Reading edits to a nanobody against a DUF3168 protein

The target is a bacterial DUF3168 domain-containing protein.

Target sequence: MIGKVIYGRLSAEPTVIAIVGQKIYPDLTPQDVQYPFCVYTIVNSLPVDYKDGQSNLEEVQFQIDCYTQNYDTTQELANNIRNSLDRFVGSVNGVEVQTIKYMSSDSQVYNPTLNVYWMSIDFMARMKR

Starting nanobody, numbered sequentially: QVQLQESGGGLVMTGGSLRLSCAVSGRTYRIANIAWFRQAPGKEREFVSGMIWNIGSSYSADSVKDRFTISRDKTKNTVYLQMNSLKPEDTAVYYCAANGRGLYLDLVDENDYDYWGQGTQVTVSS

Predicted complex (target, then binder):
Amino acid sequence: MIGKVIYGRLSAEPTVIAIVGQKIYPDLTPQDVQYPFCVYTIVNSLPVDYKDGQSNLEEVQFQIDCYTQNYDTTQELANNIRNSLDRFVGSVNGVEVQTIKYMSSDSQVYNPTLNVYWMSIDFMARMKR
Amino acid sequence: QVQLQESGGGLVMTGGSLRLSCAVSGRTYRIANIAWFRQAPGKEREFVSGMIWNIGSSYSADSVKDRFTISRDKTKNTVYLQMNSLKPEDTAVYYCAANGRGLYLDLVDENDYDYWGQGTQVTVSS
């Protein structure tokens, strides 16, 4: 469910698509995909209960991983993704989002053997089922 | 957090083939690299083949790159090493390893790997 929101927001964000185009993938990429691109992963999903009963709300933890061959481009992509998703409220592809909150980013990692920069960004979403 | 279990080793004749498997369990979403290393008796452990888990980009040591292929099946959380045209010098214990943290995560440097399997023996006879 949150995957429709992630893809819908990022694929419509000019600052993101200027870097990765449509290369925004769930879970993992096919082998041999050319940089740059993003991968998003749903980490955890838990129901939200109120004092007087259960709600139709879910809290979903997800992460977005950015892969490019340039340090500055990776940092820019991560910032653009954060700006597109942080504090978002609304409906995307039929999914009602109460909020998306930026939680943290890992330091940028360099893989010298494959010459790739990687940055991971963590978010928490509250959404209606 | 991550556990690795190798299988598929054994005795094979020169020129034969084996496929090693590495079953991955635990918090797999934090894995950056997965790689195969090997250690022959009396020798240092050496890199064989590895990949970036999420994206499948891979690299193999020059000594095996024409004969060995690393692949993954995320639905089974398993990494494979297909070994073809085996030679006696390929005889070793083969280890699966993974890492997920650090500023530099070199695919080939065993010191960057935090999680290791127990190994599986491959013996190539003449």

Every structure and binding outcome here is predicted by computation; none is measured.

The starting design is the first reference, and edits carry forward only when a variant replaces the reference. In the binder's CDR2, N54 hydrogen-bonds to the target's Y67. Is N54K predicted to harm or help the complex? It helps, and this variant becomes the reference. The lysine forms a salt bridge with the target's D65 and hydrogen-bonds to T41 and Q63. Its length and positive charge probably suit this polar patch.

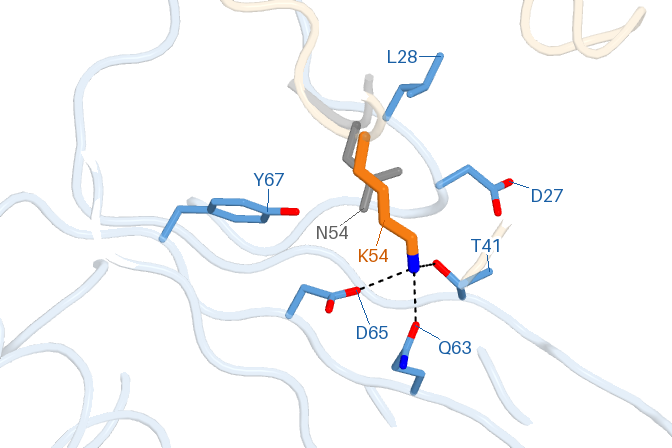
N54K near the target's T41, Q63, D65 and Y67, with the old side chain gray, the new one orange and target residues blue. These views use one predicted model apiece and draw its polar contacts as dashes; the text counts only contacts that most of the models share.

What is the predicted net effect on binding of K54S, which edits the lysine contacting the target's T41, Q63 and D65? A large loss. Serine bonds to Y67, as asparagine did, but is apparently too short, and lacks the charge, to take over the lysine's partners.

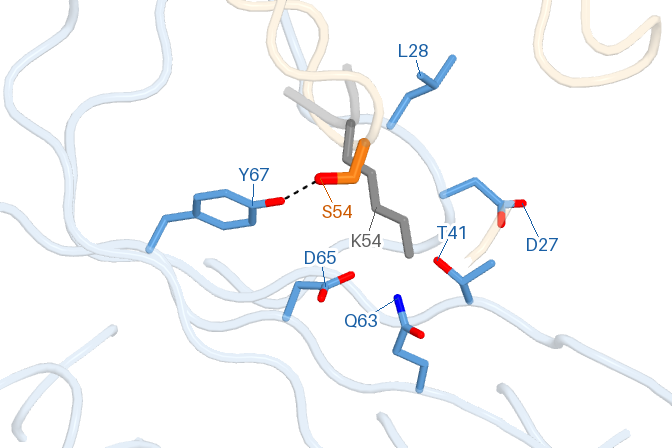
K54S near the target's T41, Q63, D65 and Y67.

The binder's I52 rests on the target's L114 and V116, while L105, in CDR3, touches V109 and shares a backbone hydrogen bond with Y110. With I52T and L105E, would the modelled complex be more or less stable? Much less stable. No reliable binding arrangement emerges. Polar groups may fit these nonpolar surfaces poorly, but neither edit can be singled out.

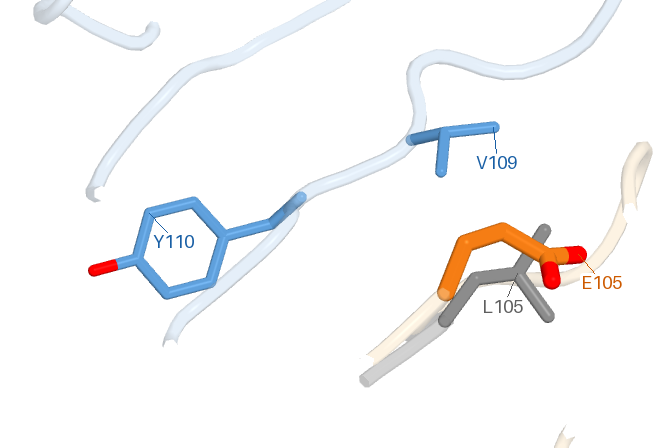
L105E beside the target's V109 and Y110.

If I52W alone replaced the isoleucine against the target's L114 and V116, would predicted binding remain the same? No, it would decrease. Tryptophan lies against T113 and L114, the binder shifts, and its N33 loses a hydrogen bond to the target's N111. The ring is probably too bulky here.

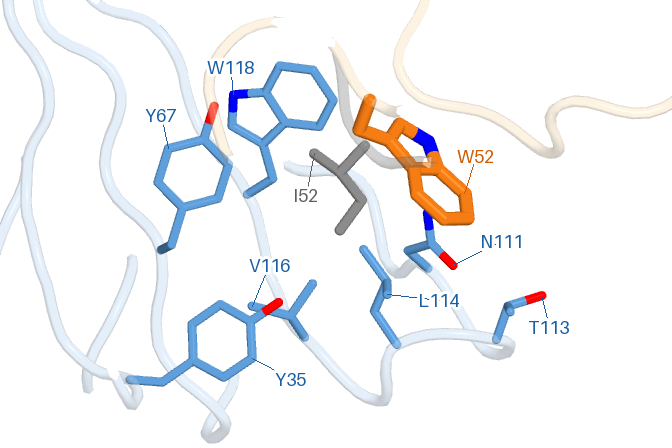
I52W among target residues including T113, L114 and V116.

In CDR1, Y29 leans on the target's V43. Would Y29V make a stronger or weaker predicted binder? Neither; it seems equivalent, and the reference stays. Valine only grazes V43 and Q63, suggesting that the aromatic ring contributes little.

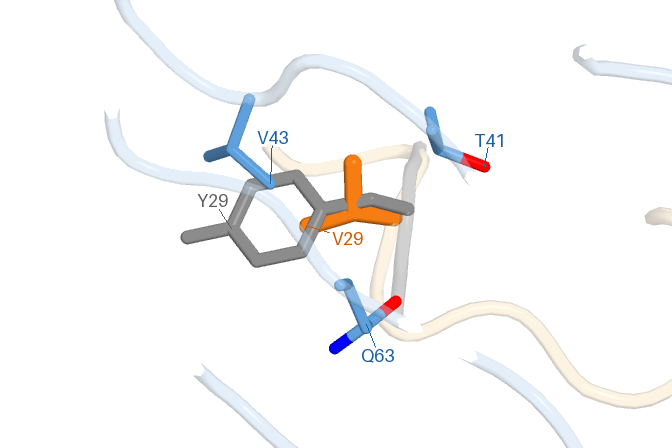
Y29V near the target's T41, V43 and Q63.

The binder's G102, in CDR3, just brushes the target's V109. Is G102Y harmful or helpful in the model? Very harmful. Tyrosine makes only the same faint contact, so the contacts offer little explanation. The loop may need glycine's backbone freedom.

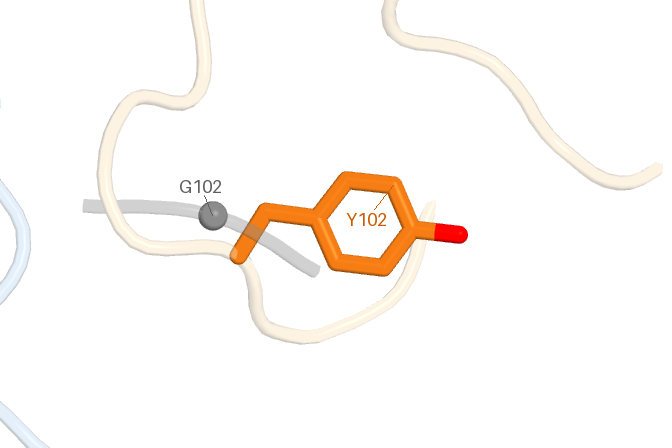
G102Y, with no target residue close enough to be drawn.

The binder's I55 nestles among the target's T29, Y35, F37 and Y67, and Y104 lies against Y110 and P112. What do I55R and Y104L together do to predicted binding? They cause a large net loss. The variant cannot be placed with confidence. A long, charged arginine may be unwelcome in that aromatic cluster, though the edits are not separated.

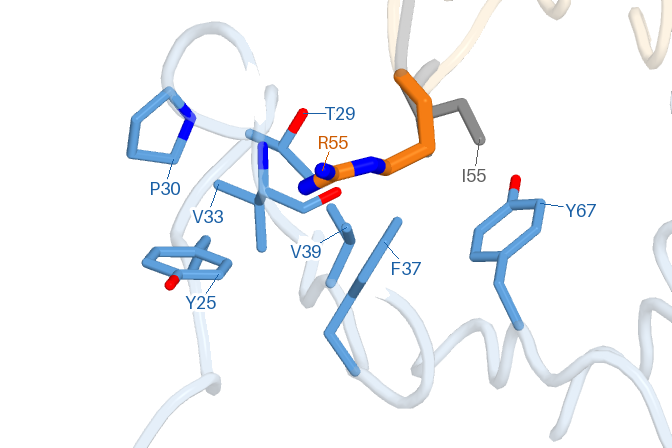
I55R, with the variant laid onto the reference's pose, near the target's T29, F37 and Y67.

Y29F edits the binder's contact with the target's V43, and L107D edits a CDR3 leucine resting on T113 and L114. Would the predicted complex be more or less stable? Far less stable. Phenylalanine keeps V43. Aspartate touches N111 and bonds to T113 but leaves L114, and the binder's L103 loses its backbone bond to the target's Y110. Since position 29 tolerated valine, L107D is the likelier cause, though this is unproven.

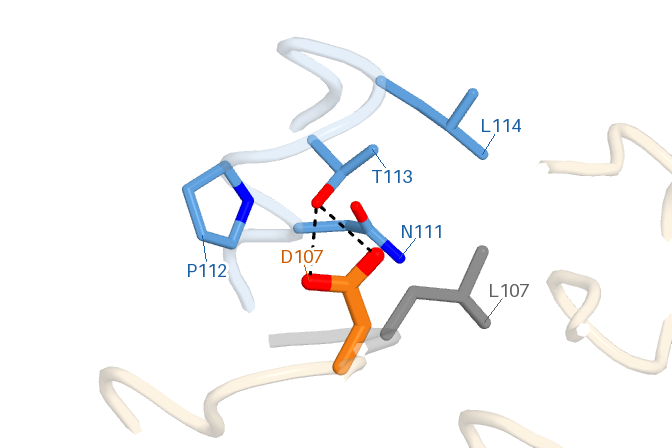
L107D beside the target's N111, P112, T113 and L114.

The binder's R30 skims the target's W118, and Y104 contacts Y110 and P112. With R30Y and Y104L, would computed binding stay the same? No, it would fall. The new tyrosine finds no lasting partner, the leucine only grazes V109 and Y110, and the binder's K54 loses its bond to the target's Q63. Either edit could be responsible.

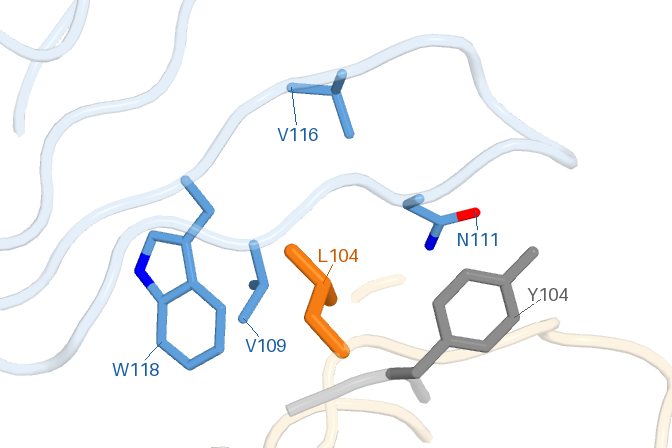
Y104L, with the old binder laid onto the new pose, near the target's V109, N111 and W118.

The binder's L105 meets the target's V109 and Y110, and its D106 touches P112 and hydrogen-bonds to T113. Would L105F with D106Y be a stronger or weaker candidate in the model? Much weaker, it seems. Phenylalanine spreads across V109, Y110, N111 and W118, but the backbone bonds to Y110 disappear, as does position 106's bond to T113. The two rings may crowd the loop out of alignment.

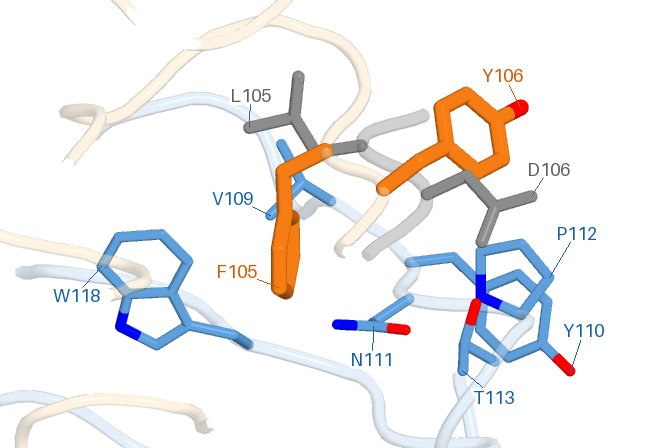
L105F and D106Y along the target's V109 to T113 and W118.

In CDR2, S58 lightly touches the target's L114, while Y104 in CDR3 lies against Y110 and P112. Are S58N and Y104V predicted to harm or help? They help, and both enter the reference. Asparagine still only brushes L114, valine keeps P112, and the binder's I52 gains contact with the target's Y67. These small changes do not clearly explain the gain or show which edit supplies it.

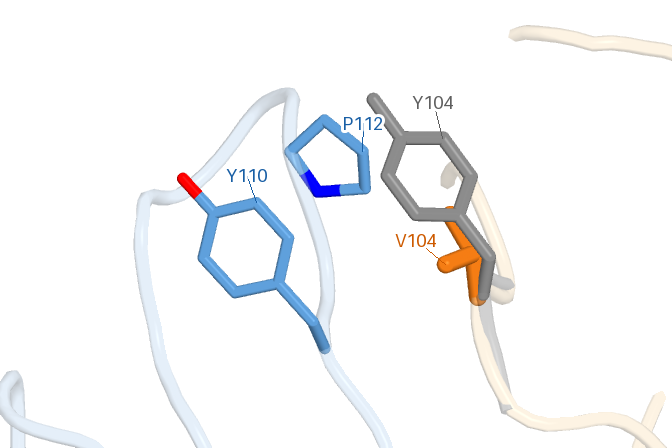
Y104V beside the target's Y110 and P112.

What is the expected net effect on binding of L105V and D106A, where the binder's leucine meets the target's V109 and Y110 and its aspartate meets P112 and T113? A net loss. Valine preserves the leucine's contacts. Alanine keeps P112 but cannot make the side-chain bond to T113, and the binder's V108 also leaves T113. That loosened grip is a plausible cause.

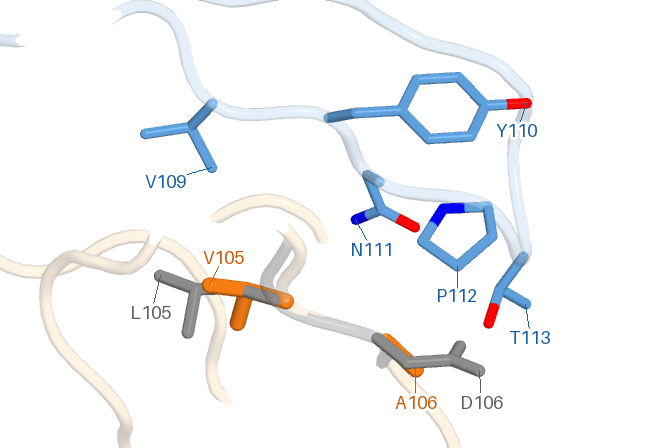
L105V and D106A along the target's V109 to T113.

The binder's S57 hydrogen-bonds to the target's Y35, and L107 rests on T113 and L114. Would S57I with L107N make the modelled complex more or less stable? Much less stable. Isoleucine contacts Y35, F37 and L114 but gives up the hydrogen bond, while asparagine merely grazes N111. Losing the leucine's nonpolar contacts may again be costly, although S57I could contribute.

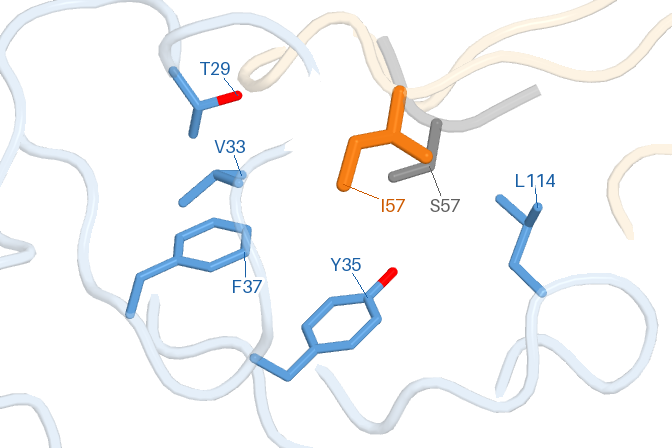
S57I near the target's Y35, F37 and L114.

The binder's I52 now touches the target's Y67, L114 and V116, and L105 still meets V109 and Y110. If I52P and L105A were the only differences, would predicted binding remain the same? No, it would increase greatly, and this variant becomes the reference. Proline keeps L114, and alanine keeps the backbone bond to Y110. The binder's K54 and G56 gain backbone bonds to the target's T29, and K54 also reaches V39. Proline may shape CDR2 favorably, or smaller side chains may let the loops settle, but neither edit is isolated.

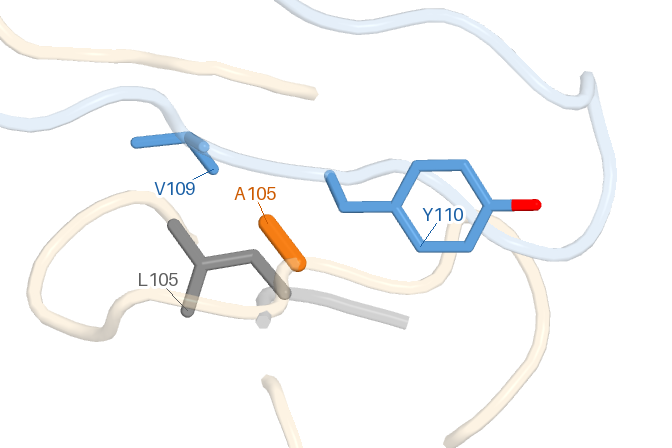
L105A beside the target's V109 and Y110.

The binder's S57 now brushes the target's D32, while L107 contacts T113 and L114 and bonds through its backbone to N111. Would S57D with L107D be a stronger or weaker predicted binder? Far weaker, it seems. D57 bonds to the backbone of D32 but brings two negative charges together. D107 bonds to N111 and T113 yet abandons L114. The binder's R30 also loses the salt bridges it makes in the reference to the target's D106 and D122. Repulsion and lost nonpolar contact may both matter.

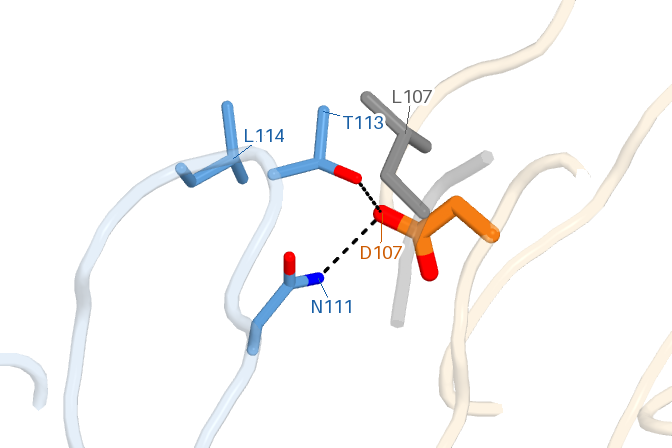
L107D beside the target's N111, T113 and L114.

The binder's Y59, in CDR2, leans on the target's L114. Is Y59F harmful or helpful to the computed complex? Neither; it is roughly neutral and is not kept. Phenylalanine rests on neighboring T113, so the hydroxyl appears dispensable.

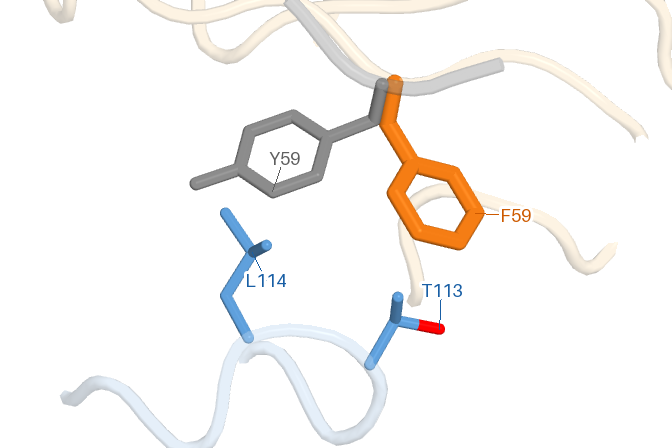
Y59F beside the target's T113 and L114.

What does I55S, at the isoleucine nestled among the target's Y35, F37 and Y67, do to predicted binding? It brings a net loss. Serine only skims L28, T29, Y35 and F37, and the binder's G56 loses its bond to the T29 backbone. The aromatic cluster probably needs a substantial nonpolar partner.

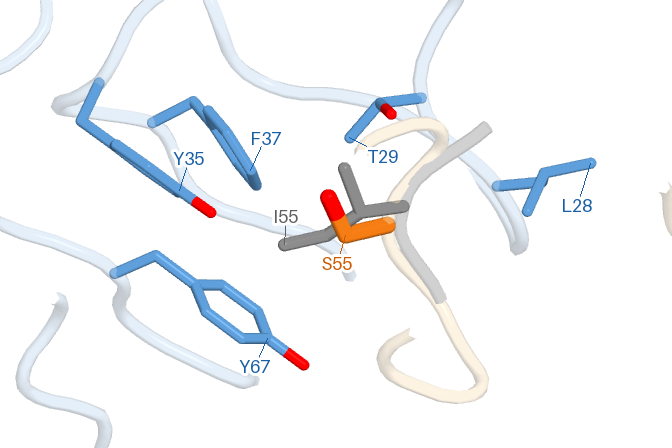
I55S near the target's T29, Y35, F37 and Y67.

The best design carries I52P, N54K, S58N, Y104V and L105A, and is predicted to bind far better than the start.

Final sequence: QVQLQESGGGLVMTGGSLRLSCAVSGRTYRIANIAWFRQAPGKEREFVSGMPWKIGSNYSADSVKDRFTISRDKTKNTVYLQMNSLKPEDTAVYYCAANGRGLVADLVDENDYDYWGQGTQVTVSS

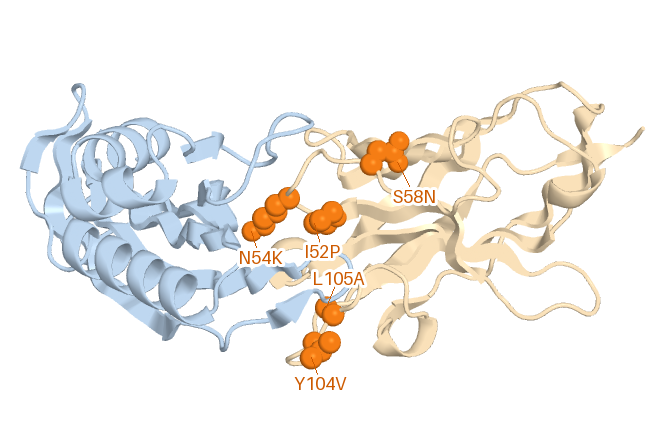
The final complex, with the target pale blue, the binder pale orange and side chains that differ from the start as orange spheres.

Against this target, the predictions favor an interface carried by CDR2 and CDR3. The clearest preferences are for lysine at binder position 54, facing the target's D65, T41 and Q63, and for a nonpolar isoleucine at 55, against Y35, F37 and Y67. In CDR3, they favor glycine at 102 and backbone bonds from 103 and 105 to the target's Y110. Paired edits suggest keeping aspartate at 106 for T113, leucine at 107 for T113 and L114, and compact side chains at 52, 104 and 105. The binder's R30 adds salt bridges to the target's D106 and D122, while positions 29 and 59 tolerate the edits tried alone there.

The predictions disfavor bulky rings at 52 and 102 and serine at 54 or 55. Less certainly, they argue against a polar residue at 107, negative charge near the target's D32, and any added bulk that costs the backbone pairing with Y110.